Variants of a nanobody against a lipocalin-like domain protein, in questions and answers

What is the target, and how does the starting design sit on it? The target is a lipocalin-like domain protein from Rhodobacterales, and the sequence shown may be only one domain of it. The binder is a nanobody, a single antibody domain with three variable loops (CDR1, CDR2 and CDR3) on a conserved framework. Residues are numbered sequentially along each chain as shown, not by an antibody scheme.

Target sequence: MLVALLAGCAAPSLPRAPLPLRNPTAPVASQLDATLARLSGDWVVVQGAGMAPGTALGFGPGSVRIGGAALPASDTGKGRLMLGGQAVWVHWLDADNRTAAMGDPGGGRVWIMDRTGAPGERLTAAREILSWYGYDLARLEAR

Starting design: QVQLQESGGGLVQAGGSLRLSCAASGNTSSIRSMGWYRQAPGKEREFVAAIFSGGYTQYADSVKGRFTISRDNAKNTVYLQMNSLKPEDTAVYYCASGPHTYWGQGTQVTVSS

Predicted structure:
């Protein structure tokens, strides 16, 4: 009976409004020199919440393609972006522009992305940095 | 359990330098990242710098280019080299083990103008 399934069969009681993925009282920072230009090109999500592993991103001037959908992108400085009208901070971009840790400090999304999908030891560093900024790593999905 | 002990704080004139140390002891095999926070009177504690696995570092905007964090893994010790100090750097500096599980007792840094 479909009604019985809708009546709360194991469904979480959590609201559809997102529970924050980040402790809002944790000190947080973005990487000052992580620019939209440095992010240019193709990426794949390796771990994420609110951004599924395997999602492709392509950054261009003024735009980002996420899973086939093009959105406006702007660089507001100091490693802080607006993607499709949502704030996204670059918490870490490695020196070779290969792996990045991205997040919404309001707790709506967080992900780690890599140019090849195989970040190696950079994955450990990205996870540590996100944890340091208060993101709940237990909620990250991984491929 | 981990204990963190800061040292190296003191009084210095603006433009000067100090080097802080944070030595970790106890069950240090669980420590993967270490860093520094600071708190001025009447203000909230703010992030300063941290060092992570693989030697990757992060800095607060207000200190980048002036402060350098480093680690001596053999000694389980993290250092904060503070150059070009300003009166606004005056604070108690706390060492932390990530993510904020263990804290030192703090060391006072006072930068006079």
């Amino acid at each position: 009976m479909l009604v019985a399934l809708l009546a709360g069969c194991a469904a979480p009681s959590l609201p559809r409004a997102p529970l924050p993925l980040r402790n809002p009282t944790a000190p947080v920072a973005s990487q000052l020199d992580a620019t939209l230009a440095r992010l240019s090109g193709d990426w794949v999500v390796v771990q994420g919440a609110g951004m599924a592993p395997g999602t492709a991103l392509g950054f261009g001037p003024g735009s980002v393609r996420i899973g086939g959908a093009a959105l406006p992108a702007s660089d507001t400085g100091k490693g802080r972006l607006m993607l499709g009208g949502q704030a996204v901070w670059v918490h870490w971009l490695d020196a070779d522009n290969r792996t990045a840790a991205m997040g919404d400090p309001g707790g709506g999304r967080v992900w780690i992305m890599d140019r090849t999908g195989a970040p190696g030891e950079r994955l450990t560093a990205a996870r540590e940095i996100l944890s340091w900024y208060g993101y709940d790593l237990a909620r990250l999905e991984a491929r | 359990q981990v204990q963190l002990q800061e040292s190296g704080g003191g009084l210095v004139q603006a433009g000067g330098s100090l080097r802080l140390s944070c030595a970790a002891s106890g069950n240090t095999s669980s420590i993967r990242s270490m860093g520094w926070y600071r708190q001025a009177p009447g203000k909230e504690r703010e992030f300063v710098a941290a060092i992570f696995s693989g030697g990757y570092t992060q800095y607060a905007d207000s200190v980048k280019g002036r402060f350098t964090i480093s680690r001596d893994n053999a000694k389980n010790t993290v250092y904060l080299q503070m150059n070009s100090l300003k009166p606004e750097d005056t604070a108690v500096y706390y060492c932390a083990s990530g993510p904020h599980t263990y804290w030192g007792q703090g060391t006072q840094v006072t930068v006079s103008s």

In the modelled complex, the binder centres on the target's Trp132, which lies in a helix with Glu128 and Ile129. The binder's Ser33, Tyr37, Phe47, Ala50, Phe52 and His100 all pack against Trp132. Binder Ser53 hydrogen-bonds to target Glu128 through both backbone and side chain, binder Tyr56 lies against target Trp92 and Ala125, and binder Gln58 hydrogen-bonds to the backbone of target His91. At the edge, binder Lys64 forms a salt bridge with target Asp33.

Everything here, structures and outcomes alike, is computed; no effect has been checked at the bench. Each variant is compared with the template, meaning the best design so far, which at first is the starting design.

What happens when p.Gly35Trp in CDR1 is combined with p.Ala96Leu and p.Pro99Ser in CDR3? Two small residues become bulky, and a proline becomes a small polar residue.

Result: This variant ranks far lower than the template, which stays as it was. In the template, binder Gly35 and Ala96 only graze target Trp132, while binder Pro99 packs against target Ser131. The model finds no reliable placement for the variant. Added bulk close to Trp132 may be hard to fit, but the three edits cannot be separated.

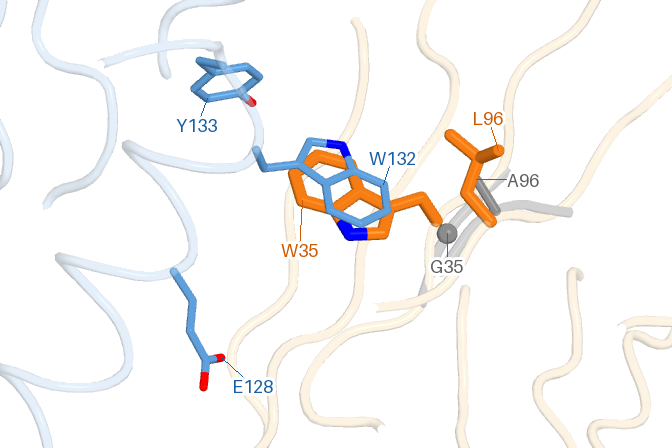
The binder edits p.Gly35Trp and p.Ala96Leu laid onto the earlier design's pose, old side chains gray and new ones orange, with target Glu128, Trp132 and Tyr133 in blue. These views use one predicted model apiece and draw its polar contacts as dashes; the description keeps to bonds found in a majority of the models.

What if CDR2 takes p.Ala50Met and p.Tyr56Glu, while CDR3 takes p.Pro99Gln? The set brings in a longer nonpolar side chain, a negative charge and a polar amide.

Result: The variant is far less likely to bind, by the model, and the template is kept. Binder Ala50 had packed on target Trp132, Tyr56 on target Trp92 and Ala125, and Pro99 on target Ser131; none of these contacts can be counted on now. Glutamate gives up the aromatic ring of Tyr56, a plausible cost beside Trp92, though the blame may lie with any of the three.

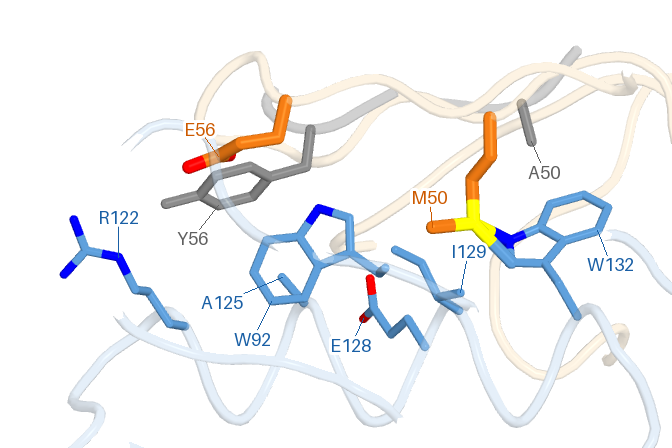
The binder edits p.Tyr56Glu and p.Ala50Met, shown with target Trp92, Arg122, Ala125, Glu128, Ile129 and Trp132.

How does the design respond to p.Phe52Gly alone, which strips a CDR2 position of its side chain?

Result: It falls far behind in the prediction, so the template is unchanged. Binder Phe52 packs on target Glu128, Ile129 and Trp132, and with glycine the binder loses its confident position. As the only edit, this one carries the whole effect: some side chain seems to be needed here, probably because glycine has nothing to fill the space.

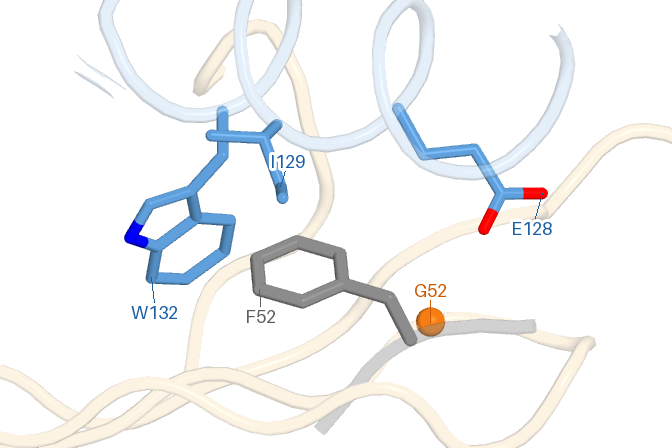
The binder edit p.Phe52Gly, shown with target Glu128, Ile129 and Trp132.

Would histidine do at that position? This variant joins p.Phe52His in CDR2 to p.Ala96Ile and p.Pro99Ser in CDR3.

Result: It ranks lower than the template, plainly but not drastically, and is not carried forward. Binder His52 keeps the contacts of Phe52 with target Glu128, Ile129 and Trp132, and binder Ile96 gains packing on Trp132. Against that, binder Ser99 touches target Ser131 only lightly, and binder Tyr37 loses its hydrogen bond to Trp132. Histidine is more polar than phenylalanine, which may suit this greasy patch less well, but the edits are not isolated.

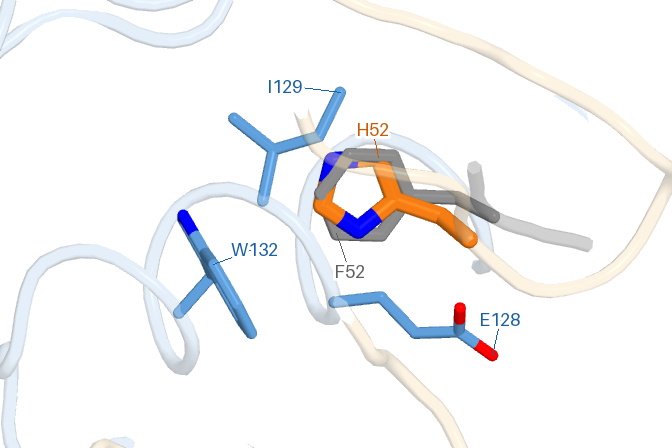
The binder edit p.Phe52His, shown with target Glu128, Ile129 and Trp132.

What does p.Gly98Trp do, placing the largest side chain in CDR3 where there was none?

Result: The variant comes out far behind in the prediction, and the template stands. Binder Gly98 makes only slight contact with target Trp132, yet replacing it leaves the model without a dependable pose. The likeliest reading is that so large a ring system does not fit here.

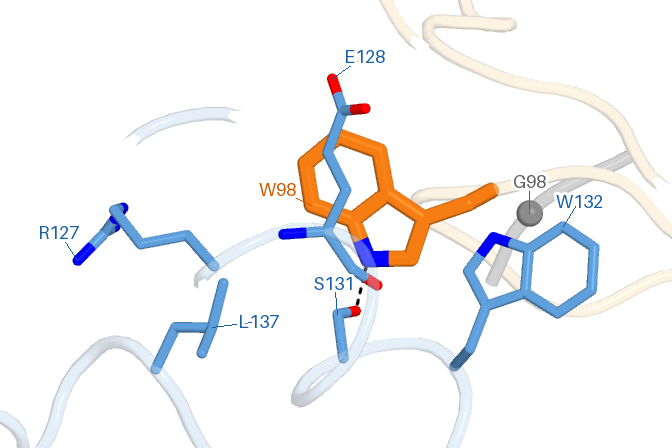
The binder edit p.Gly98Trp, shown with target Arg127, Glu128, Ser131, Trp132 and Leu137.

What follows from p.Phe52Val and p.Gln58Ile in CDR2, together with p.Thr101Asp in CDR3? The first two set branched, nonpolar side chains in the loop, and the third adds a negative charge.

Result: This variant ranks higher and becomes the new template. Binder Val52 packs on target Ala125, Glu128 and Ile129, giving up Trp132. Binder Ile58 exchanges the hydrogen bond to the His91 backbone for packing on target Ile129 and Tyr133, a nonpolar match that may help. Binder Ser33 gains a hydrogen bond to Trp132, while those from binder Tyr37 and His100 disappear. Residue 101 has no steady target contact before or after, and the gain belongs to the set.

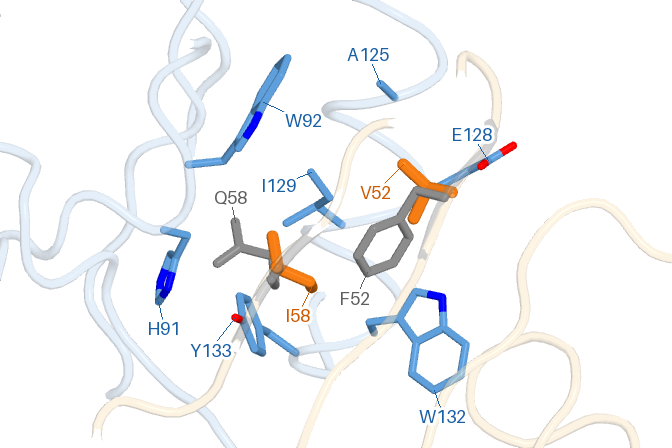
The binder edits p.Gln58Ile and p.Phe52Val, shown with target His91, Trp92, Ala125, Glu128, Ile129, Trp132 and Tyr133.

What if only residue 58 in CDR2 is turned back, by p.Ile58Gln?

Result: The variant is far less likely to bind, by the model, and the template keeps its isoleucine. Binder Gln58 hydrogen-bonds to the backbone of target His91 and to target Tyr133, and still packs on Tyr133, but it loses target Ile129. More hydrogen bonds do not make up for the change. Since nothing else differs, isoleucine itself is favored in this template, probably for its nonpolar character.

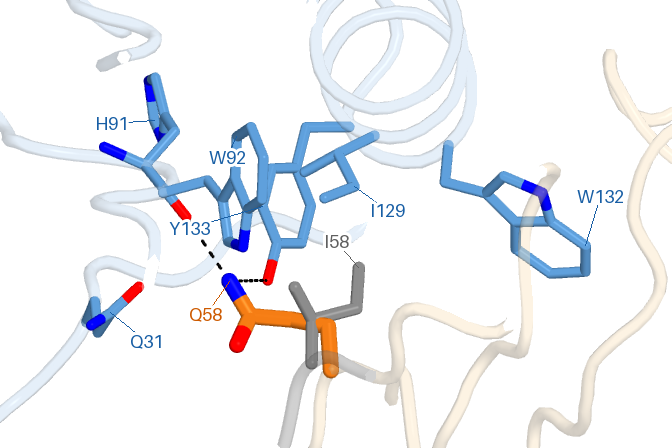
The binder edit p.Ile58Gln, shown with target Gln31, His91, Trp92, Ile129, Trp132 and Tyr133.

How much does the hydroxyl of Ser53 in CDR2 matter? The edit p.Ser53Ala removes it and changes nothing else.

Result: The variant ranks level with the template, which is retained. The side-chain hydrogen bond to target Glu128 goes, but the one from the binder's backbone remains, and binder Ala53 packs on target Thr124. The surviving backbone bond and the new contact may together offset the loss.

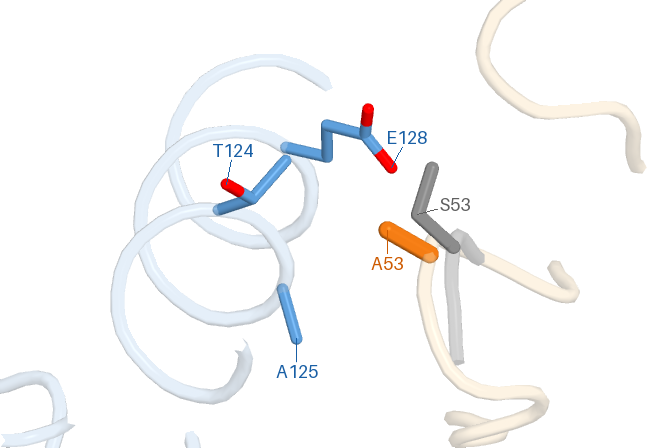
The binder edit p.Ser53Ala, shown with target Thr124, Ala125 and Glu128.

What does a negative charge do at the tip of CDR3, through p.Gly98Asp?

Result: It comes out ahead in the prediction, and the template now carries Asp98. The contacts do not say why: the binder residue brushes target Trp132 just as lightly after the edit as before it.

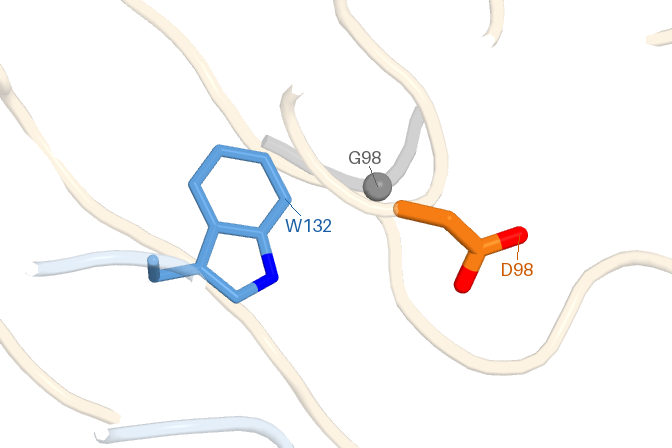
The binder edit p.Gly98Asp, shown with target Trp132.

What happens with p.Arg32Lys in CDR1, p.Tyr56Trp in CDR2 and p.Pro99Ser in CDR3? A positive charge is kept, an aromatic ring grows, and a proline is lost.

Result: The variant ranks far lower, and the template does not change. Binder Trp56 reaches more of the target than Tyr56 did, adding Glu121 and Arg122 to Trp92 and Ala125. Binder Lys32 touches target Glu128 as faintly as Arg32. Binder Ser99, however, loses the packing that Pro99 has on target Ser131 and Trp132. That loss may contribute, though the edits came together; wider contact at residue 56 is clearly not enough.

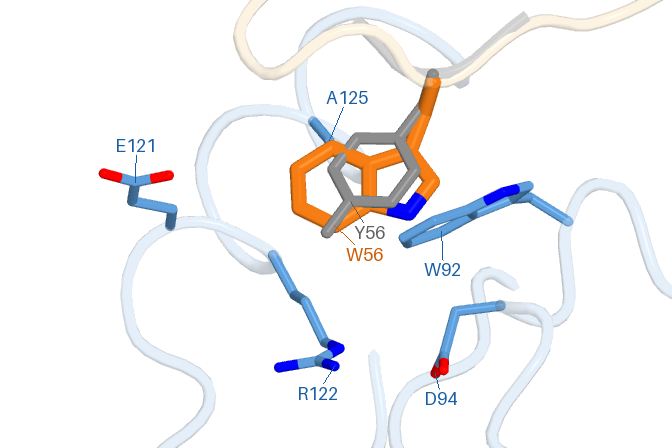
The binder edit p.Tyr56Trp, shown with target Trp92, Asp94, Glu121, Arg122 and Ala125.

What if p.Arg32Tyr in CDR1 is joined by p.Tyr59Met, just after CDR2's Ile58, and p.Pro99Tyr in CDR3?

Result: By the model this variant is far less likely to bind, so the template carries on. Binder Arg32 had lightly touched target Glu128, Tyr59 had skimmed target Ala29 and Tyr133, and Pro99 had packed on target Ser131 and Trp132. No trustworthy arrangement replaces these. Tyrosine at residue 32 gives up a positive charge near Glu128, one possible factor among three edits.

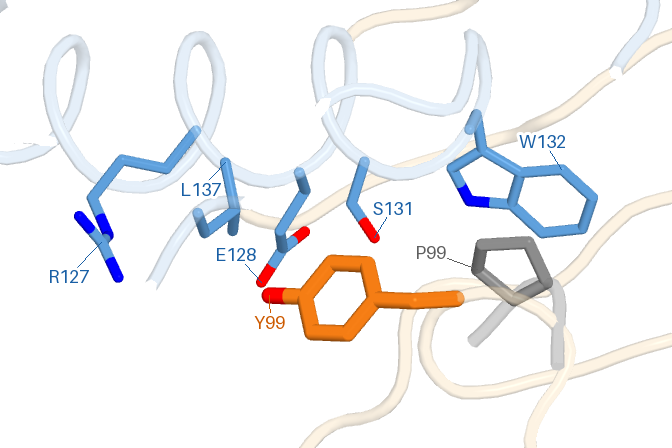
The binder edit p.Pro99Tyr, shown with target Arg127, Glu128, Ser131, Trp132 and Leu137.

How do p.Arg32Pro in CDR1, p.Tyr56Lys in CDR2 and p.Asp98Thr in CDR3 fare together?

Result: They come out far behind in the prediction, and the template is untouched. The light contact of binder Arg32 with target Glu128 and the packing of binder Tyr56 on target Trp92 and Ala125 are no longer placed with confidence. Proline removes the charge at residue 32 and also stiffens the loop, which may be harmful, but the joint result cannot be divided.

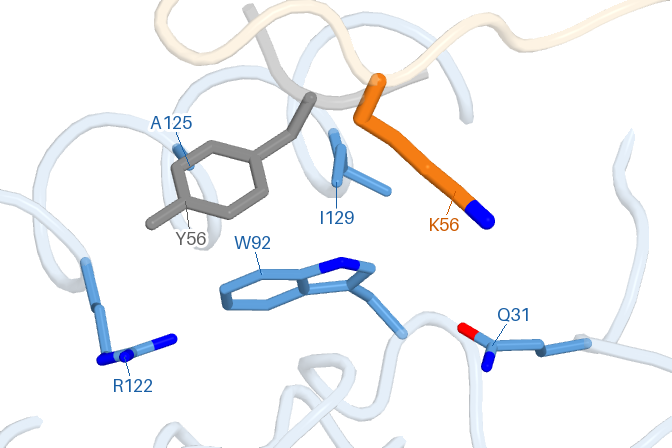
The binder edit p.Tyr56Lys, shown with target Gln31, Trp92, Arg122, Ala125 and Ile129.

And p.Ser33Thr in CDR1 with p.Tyr56Arg in CDR2 and p.Asp98Gly in CDR3, the last restoring the original glycine?

Result: This variant ranks higher and becomes the template. Binder Thr33 hydrogen-bonds to target Glu128 instead of Trp132, while still packing on Trp132. Binder Arg56 keeps target Trp92, drops Ala125 and forms a salt bridge with target Glu121, an attraction of opposite charges that may outweigh the nearby like charge of Arg122. Residue 98 again only brushes Trp132, and binder Phe47 trades target Pro27 for Ala29. The gain is shared among the edits.

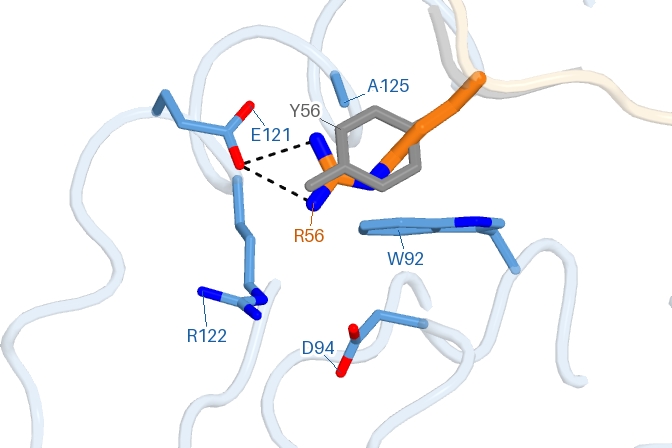
The binder edit p.Tyr56Arg, shown with target Trp92, Asp94, Glu121, Arg122 and Ala125.

What does p.Arg32Phe do on its own in CDR1, trading a charged side chain for an aromatic one?

Result: It ranks far lower, and the template keeps its arginine. Binder Arg32 now packs on target Glu128, and with phenylalanine the model cannot settle the complex. Losing a positive charge beside a negative one is the simplest explanation.

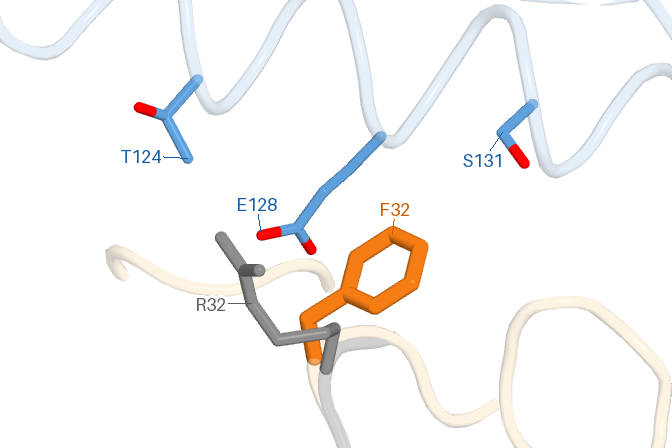
The binder edit p.Arg32Phe laid onto the earlier design's pose, shown with target Thr124, Glu128 and Ser131.

What if p.Gly35Lys in CDR1 comes with p.Val52Ile and p.Ser53Asp in CDR2?

Result: The variant is far less likely to bind, by the model, and is set aside in favor of the template. Binder Val52 had packed on target Ala125, Glu128 and Ile129, and binder Ser53 had bonded to Glu128; neither contact is now predicted with confidence. Aspartate would set a negative charge against Glu128, a likely source of repulsion, though the other edits may share the blame.

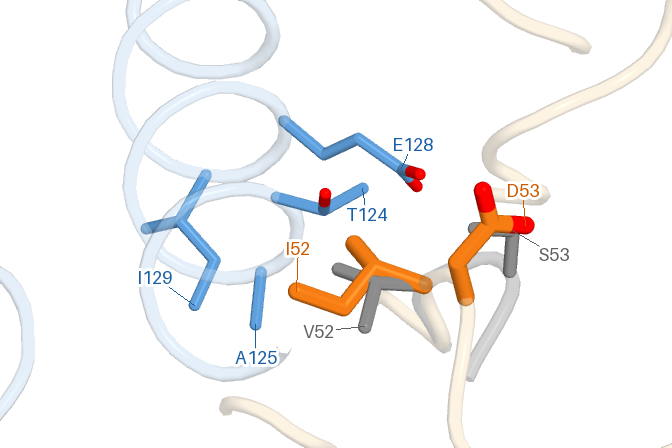
The binder edits p.Val52Ile and p.Ser53Asp laid onto the earlier design's pose, shown with target Thr124, Ala125, Glu128 and Ile129.

How do p.Ile31Thr in CDR1 and p.Arg56Tyr and p.Ile58Glu in CDR2 behave as a set?

Result: The set falls far behind in the prediction, leaving the template in place. Binder Ile31 has no steady target contact to lose. The salt bridge of binder Arg56 with target Glu121 and the packing of binder Ile58 on target Ile129 and Tyr133 are both lost from view. A charged residue in place of Ile58 probably suits that nonpolar spot badly, but the edits are not separated.

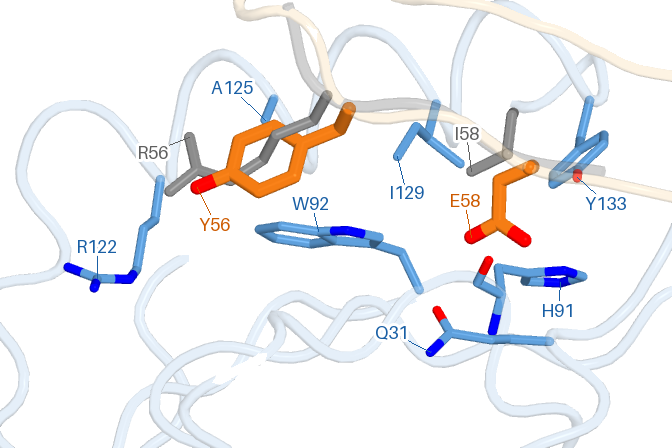
The binder edits p.Arg56Tyr and p.Ile58Glu, shown with target Gln31, His91, Trp92, Arg122, Ala125, Ile129 and Tyr133.

What becomes of p.Val52Ile and p.Ser53Asp in CDR2 when they are paired with p.Ser97Gly in CDR3?

Result: This variant, too, ranks far lower, and the template stays. Binder Ser97 had only a faint contact with target Trp132. As before, aspartate at residue 53 would face target Glu128 with a like charge, a reason that fits both variants carrying it, although p.Val52Ile is present each time.

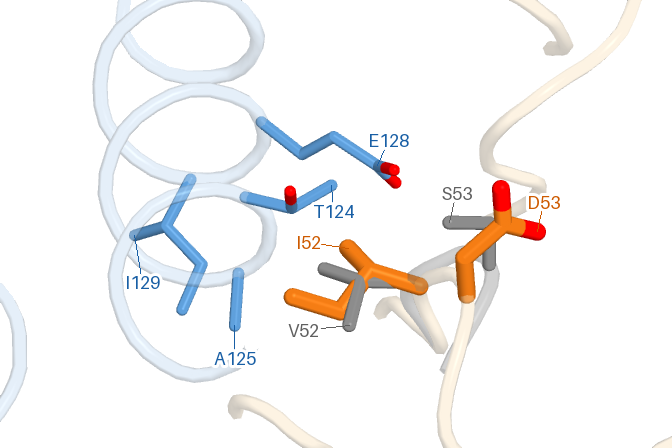
The binder edits p.Val52Ile and p.Ser53Asp laid onto the earlier design's pose, shown with target Thr124, Ala125, Glu128 and Ile129.

Which design is best overall? It is the variant that brought in Thr33 and Arg56 and restored Gly98. It differs from the starting design by p.Ser33Thr, p.Phe52Val, p.Tyr56Arg, p.Gln58Ile and p.Thr101Asp, and it ranks far higher than that design, with a confidently predicted interface.

Final design: QVQLQESGGGLVQAGGSLRLSCAASGNTSSIRTMGWYRQAPGKEREFVAAIVSGGRTIYADSVKGRFTISRDNAKNTVYLQMNSLKPEDTAVYYCASGPHDYWGQGTQVTVSS

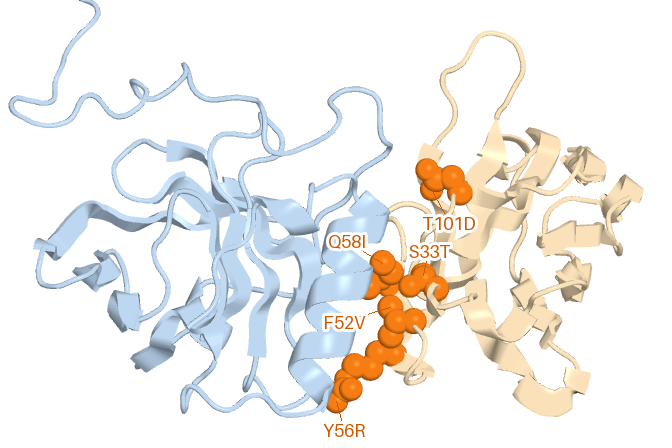
The whole final complex, with the target in pale blue, the binder in pale orange and the side chains that differ from the start as orange spheres.

What does this target want from a binder? The predictions favor a mostly nonpolar surface around target Trp132, with binder Tyr37, Phe47 and Ala50 packing there and Thr33 adding a hydrogen bond to Glu128. Residue 58 should be nonpolar: isoleucine has the clearest support, since glutamine alone undoes much of the gain. Residue 52 needs a side chain, as glycine alone fails; valine sits in the best design, though it arrived with other edits. Residue 32 is best left as arginine near Glu128, because phenylalanine alone fails and lysine, tyrosine and proline fail in company. At residue 53, serine and alanine rank alike, while aspartate is best avoided. Arginine at residue 56 can pair with Glu121, but its own share of the gain is unproven, and lysine there did poorly alongside other edits. At residue 98, tryptophan is to be avoided; glycine and aspartate both appear in favored designs. Proline at residue 99 is the cautious choice, since every variant that replaced it ranked lower, always with other edits present.